# Mutating a minibinder against YpaA

The target is the uncharacterized protein YpaA from Lactococcus lactis subsp. lactis.

Target sequence: MTILTIILSLLVALEFFYIMYLETFATSSKTTSRVFNMGKEELERSSVQTLFKNQGIYNGLIGLGLIYAIFFSSAQLEIVRLLLIYIILVALYGSLTSNKKIILTQGGLAILALISSFF

Starting binder: SELEELTEEEAEELEEEVEEEEEEINKAYDKAIEKYAKEAKEAIKSGASIESIIIALAIIQLLKLLQDINEAIADAQIEAIEARR

All structures and binding effects described here are computed, not measured.

## Ile54Leu

Ile54Leu reduces predicted binding, so the starting design remains the template, the best design so far. Ile54, in the binder's second helix, rests against target Ser116. Leucine keeps that contact and also reaches target Leu4, Leu112 and Ile115. These contacts do not explain the loss, but they show that touching more residues need not help.

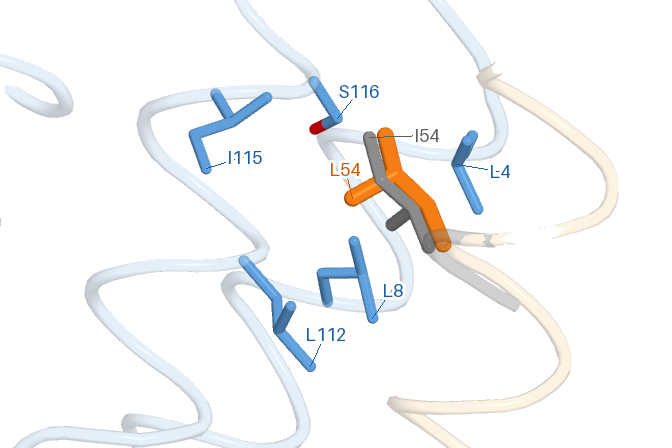
Ile54Leu near target Leu4, Leu112, Ile115 and Ser116, with the old side chain gray, the new one orange and target residues blue. Here and below, any dashes link polar atoms that lie close in one sampled model; the text goes by what most predictions agree on, which may be fewer bonds.

## Ile54Val

With Ile54Val, predicted binding is essentially unchanged, and the template stays. Valine trades target Ser116 for Leu112. Like isoleucine and unlike leucine, it branches at the beta carbon, a shape this site may prefer.

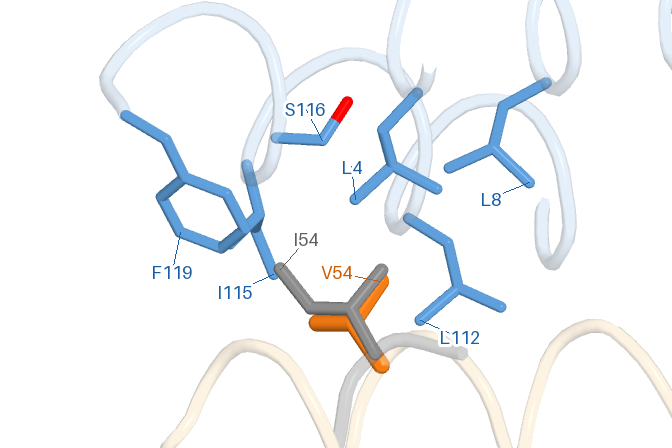
Ile54Val with target Leu112, Ser116 and Phe119.

## Glu22Lys, Ile60Pro and Leu63Asn

Glu22Lys, Ile60Pro and Leu63Asn leave predicted binding about the same and are not kept. Position 22 lies in the first helix and the others in the second, and none steadily touches the target before or after. Proline usually strains a helix, so this result should not be read as evidence of a stable fold.

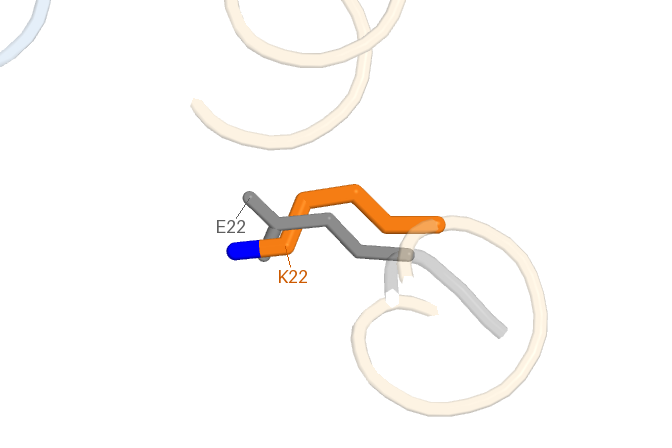
Glu22Lys, with no target residue near enough to draw.

## Asp68Leu

Asp68Leu sends computed binding sharply down and is discarded. In the template's second helix, Asp68 lies against target Tyr18 and hydrogen-bonds to it. Leucine's side chain cannot make that bond, a plausible cause of the loss, although the new complex is too uncertain to inspect.

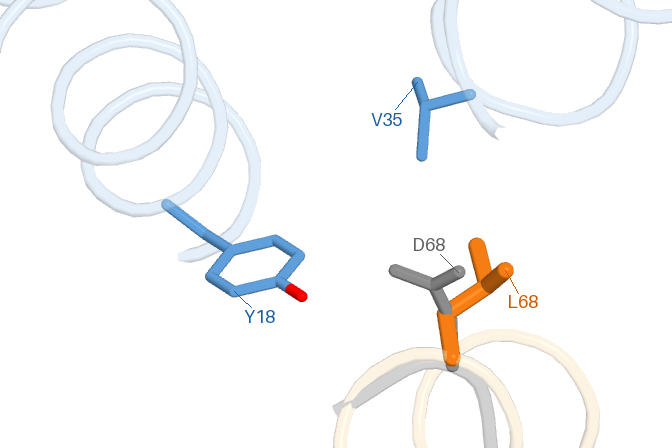
Asp68Leu with target Tyr18 and Val35.

## Gln61Trp, Leu62Ser and Asp68Met

Together, Gln61Trp, Leu62Ser and Asp68Met greatly reduce predicted binding and are dropped. In the template, Gln61 meets target Leu109 and Leu62 only grazes target Leu11; the variant has no reliable placement. Methionine cannot replace the hydrogen bond to target Tyr18, but the bulky tryptophan or polar serine could also contribute.

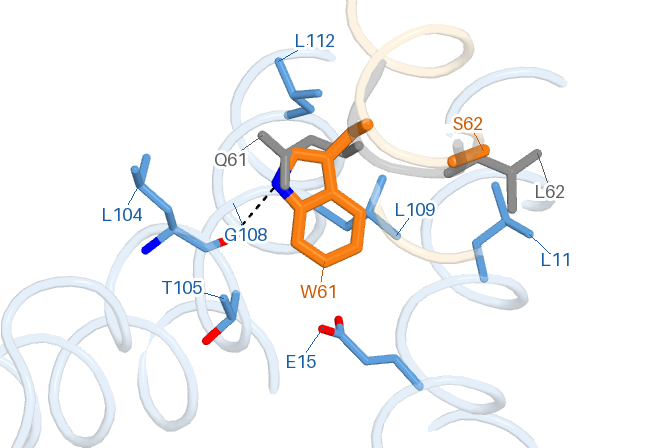
Gln61Trp and Leu62Ser with target Leu11, Glu15 and Leu109.

## Asp68Ser

Asp68Ser improves predicted binding and gives a new template. Serine preserves the packing and hydrogen bond with target Tyr18 and adds a backbone hydrogen bond to it. Nearby, binder Ala72 gains a backbone hydrogen bond to target Thr31, and binder Leu65 reaches target Leu14. A smaller side chain that can still hydrogen-bond probably lets the helix settle closer.

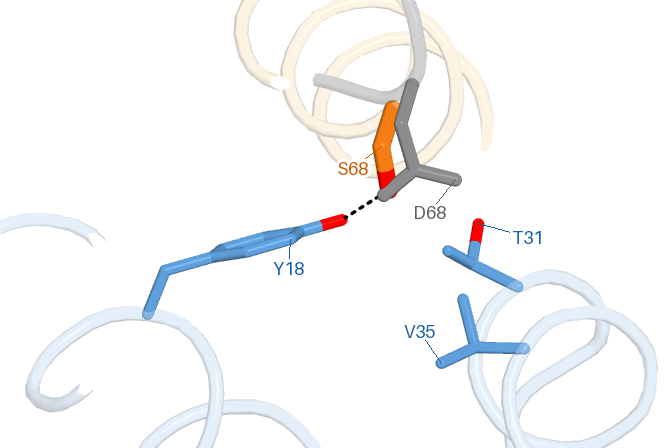
Asp68Ser with target Tyr18, Thr31 and Val35.

## Ile54Leu, Gln61Phe and Ala72Asp

After Ile54Leu, Gln61Phe and Ala72Asp, computed binding goes far down, and the template stands. No dependable arrangement emerges. Binder Ala72 normally nestles against target Tyr18 and Thr31, where a larger, charged residue may fit poorly. However, Ile54Leu is unfavorable alone, and the phenylalanine's share is unknown.

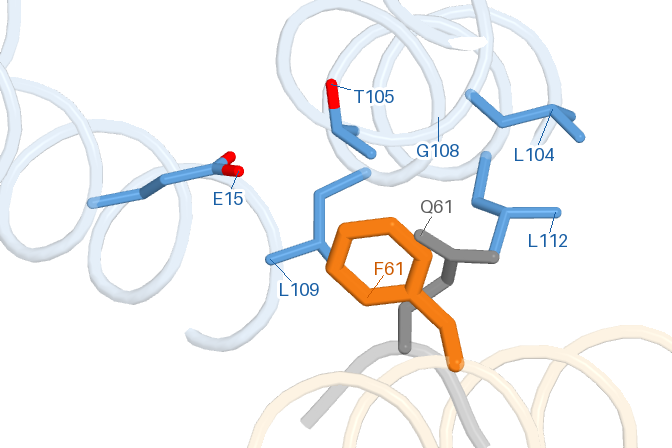
Gln61Phe with target Leu104, Gly108 and Leu109.

## Ala58Tyr

Ala58Tyr reduces predicted binding by a wide margin and is not kept. Binder Ala58 only brushes target Leu8, Leu109 and Leu112, which might suggest room to grow. Yet with tyrosine the binder cannot be placed with confidence, so the gap is probably too narrow for a ring.

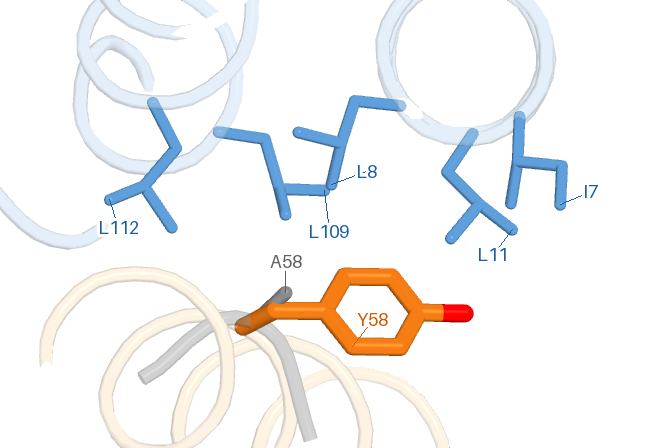
Ala58Tyr with target Leu8, Leu11, Leu109 and Leu112.

## Glu2Asn, Glu24Lys and Gln61Leu

With Glu2Asn, Glu24Lys and Gln61Leu, computed binding goes up, and all three join the template. Binder positions 2, in a loop, and 24, in the first helix, make no lasting target contact. Leu61 retains glutamine's contact with target Leu109 and adds Gly108. Putting a nonpolar side chain on this nonpolar patch is a likely explanation, though the mutation is not tested alone.

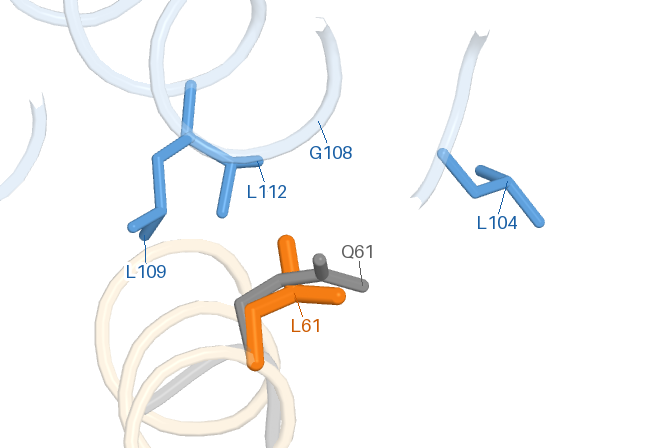
Gln61Leu with target Leu104, Gly108, Leu109 and Leu112.

## Glu51Ile, Ala72Ser and Asp75Tyr

Glu51Ile, Ala72Ser and Asp75Tyr strongly reduce predicted binding and are set aside. In the template, Glu51 touches target Leu4, while Ala72 and Asp75 hydrogen-bond to target Thr31. Tyrosine may break the aspartate's bonds and serine may crowd the site, but the variant offers no trustworthy structure to check.

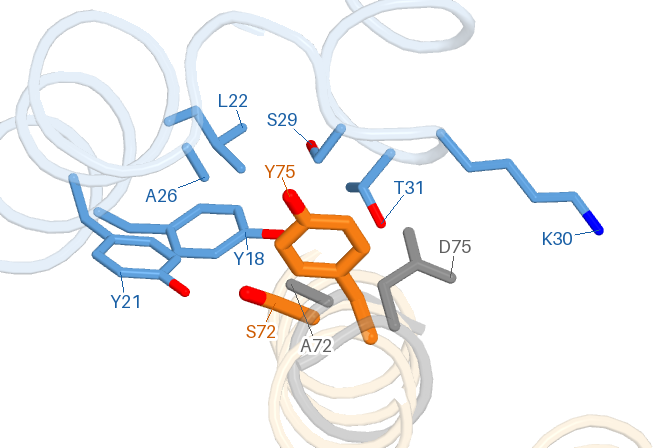
Ala72Ser and Asp75Tyr with target Tyr18, Lys30 and Thr31.

## Leu61Ile, Ile69Trp and Asp75Asn

Combining Leu61Ile, Ile69Trp and Asp75Asn takes computed binding steeply down, so none is kept. The binder's position becomes uncertain. Three sites change at once: Leu61 against target Gly108 and Leu109, Ile69 against target Tyr18, and Asp75 at target Thr31. Altered branching, added bulk or lost charge could each be responsible.

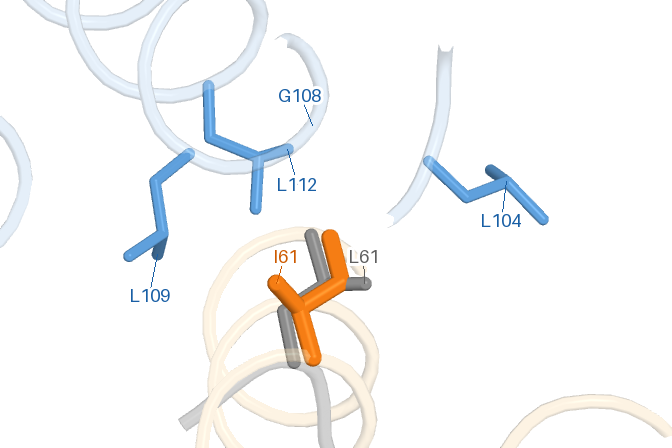
Leu61Ile with target Gly108, Leu109 and Leu112.

## Ala56Thr, Gln67Lys and Ile69Met

Ala56Thr, Gln67Lys and Ile69Met slightly improve predicted binding and are carried forward. Binder positions 56 and 67 have no steady target partner in either form. Met69 keeps isoleucine's contact with target Tyr18 and extends to Leu14. Its longer, flexible chain may follow this surface better, although the small gain belongs to the group.

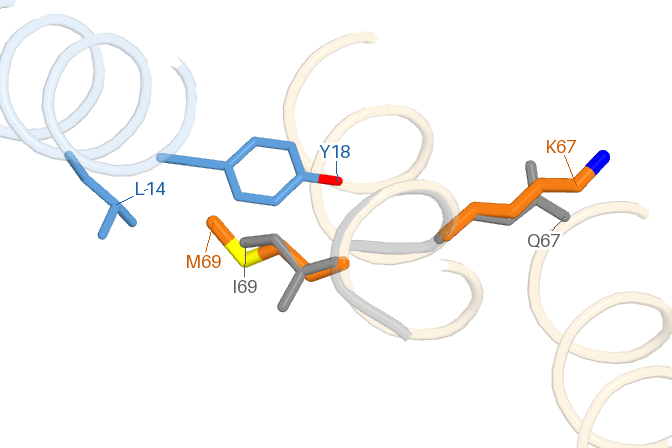
Ile69Met and Gln67Lys with target Leu14 and Tyr18.

## Thr56Ala, Leu61Val and Met69Ile

With Thr56Ala, Leu61Val and Met69Ile, predicted binding is reduced, and the template holds. Position 56 still has no steady contact. Val61 touches target Leu109 but loses Gly108, while Ile69 touches target Tyr18 but loses Leu14. The shorter reach of both side chains plausibly accounts for the decline.

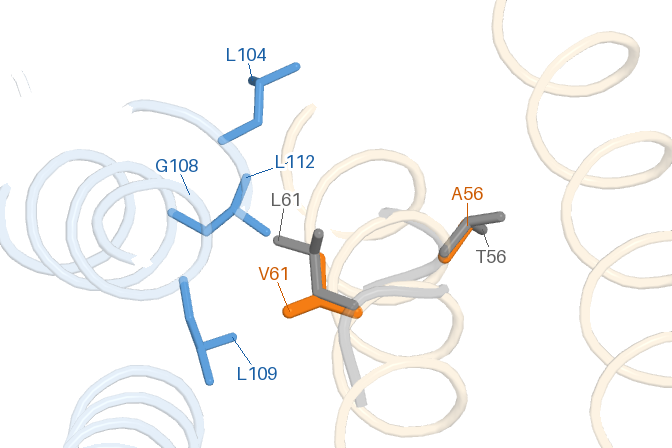
Leu61Val and Thr56Ala with target Gly108, Leu109 and Leu112.

## Ile54Asp, Leu61Asp and Ser68Thr

Ile54Asp, Leu61Asp and Ser68Thr drive computed binding far down and are rejected. The new complex is unreliable, but the old contacts offer a clue. The aspartates bring charge to the mostly hydrophobic surface around target Leu109 and Ser116, where shedding water would be costly. Threonine's extra methyl might also crowd target Tyr18.

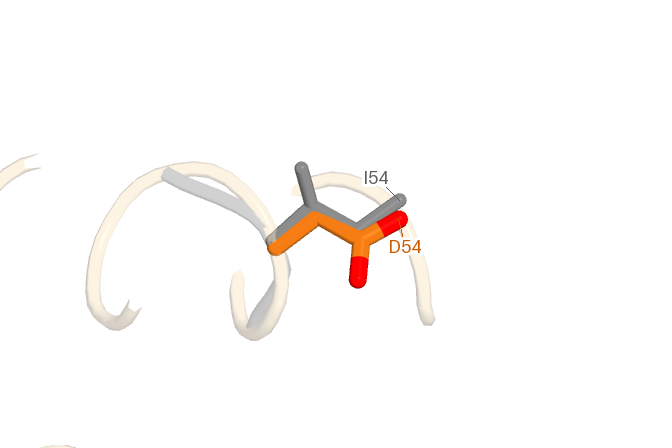
Ile54Asp, with the old binder laid onto the new pose and no target residue near enough to draw.

## Ile50Val, Leu57Val and Leu61Tyr

Ile50Val, Leu57Val and Leu61Tyr leave predicted binding roughly unchanged and are not adopted. The valines retain the contacts with target Phe119 and Leu112, respectively. Tyr61 covers target Gly108 and Leu109, adds Leu104 and Leu112, and hydrogen-bonds to the Leu104 backbone, while binder Ile54 loses target Ser116. A ring can therefore fit at 61 in this setting, with gains and losses perhaps cancelling.

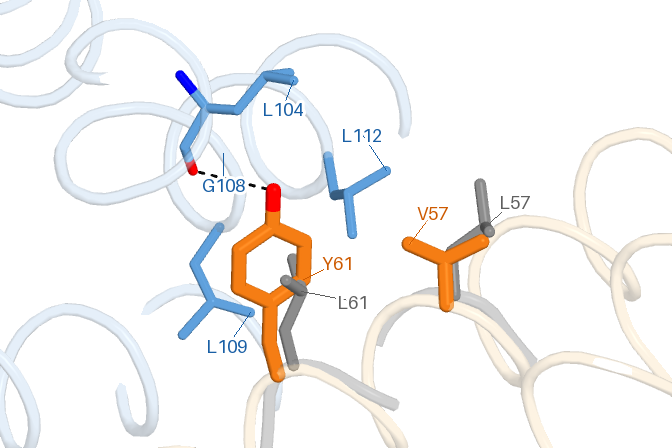
Leu61Tyr and Leu57Val with target Leu104, Gly108, Leu109 and Leu112.

## Ser68Asp

The reversal Ser68Asp brings computed binding down, so serine stays. Aspartate gains a salt bridge with target Arg34 and keeps the backbone hydrogen bond to target Tyr18, but the side-chain bond disappears. Binder Ala72 also loses target Tyr18, and binder Glu71 loses its backbone bond to target Thr31. A close fit here seems worth more than the added charge pair.

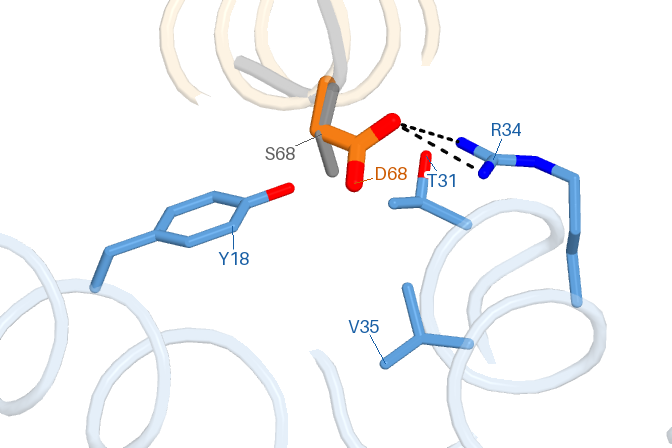
Ser68Asp with target Tyr18, Thr31 and Arg34.

## Ile54Val, Ser68Leu and Asp75Tyr

With Ile54Val, Ser68Leu and Asp75Tyr, predicted binding is greatly reduced, and the template is retained. No convincing complex results. Since Ile54Val alone is neutral in the starting design, suspicion falls on replacing the small side chains that hydrogen-bond to target Tyr18 and Thr31.

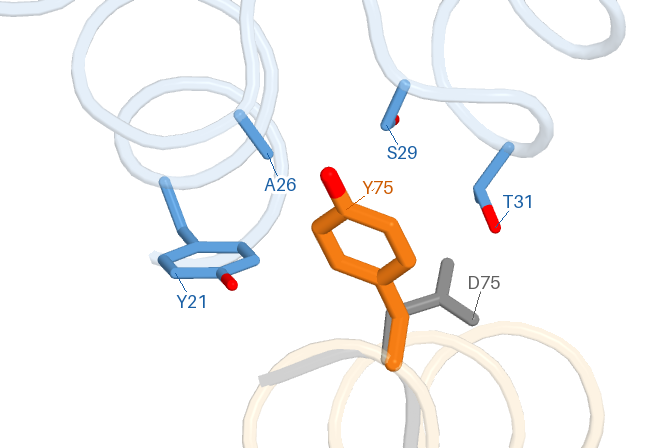
Asp75Tyr with target Tyr21, Ala26, Ser29 and Thr31, the old binder laid onto the new pose.

## The final design

The best design carries Glu2Asn, Glu24Lys, Ala56Thr, Gln61Leu, Gln67Lys, Asp68Ser and Ile69Met. Its predicted binding is greatly improved over the start, and its interface is modelled with confidence.

Final binder: SNLEELTEEEAEELEEEVEEEEEKINKAYDKAIEKYAKEAKEAIKSGASIESIIITLAIILLLKLLKSMNEAIADAQIEAIEARR

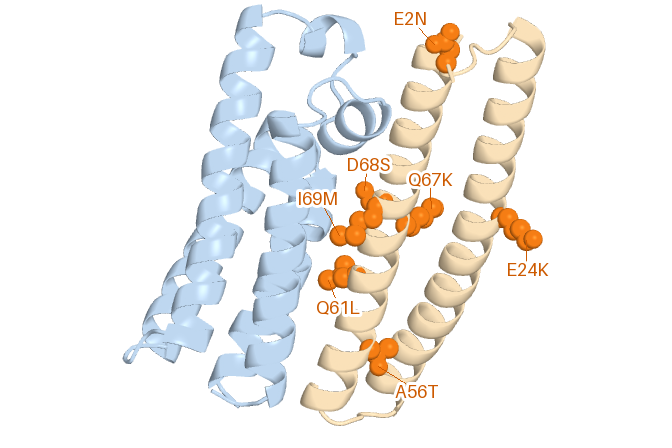
The final complex, with the target pale blue, the binder pale orange and side chains that differ from the start as orange spheres.

## What this target wants from a binder

The predictions favor one helical face that runs from hydrophobic to polar. Along the hydrophobic stretch, binder Ile50, Ile54 and Leu57 meet target Phe119, Ser116 and Leu112, respectively. Leucine is favored at binder position 61, over target Gly108 and Leu109, with tyrosine tolerated in one combination. Binder Leu65 and Met69 both lean on target Tyr18, and methionine's reach to target Leu14 may add a little.

At the polar end, the clearest predicted preference is for a small hydrogen-bonding residue, serine, at binder position 68 beside target Tyr18. The favored design also keeps a small Ala72 and a hydrogen-bonding Asp75 at target Thr31, and pairs binder Glu71 with target Arg34.

Single mutations argue against leucine at binder positions 54 and 68, tyrosine at 58, and a return to aspartate at 68. More tentatively, because they appear only in combinations, the predictions disfavor aspartate at 54 or 61, tryptophan at 69, and replacing Ala72 or Asp75.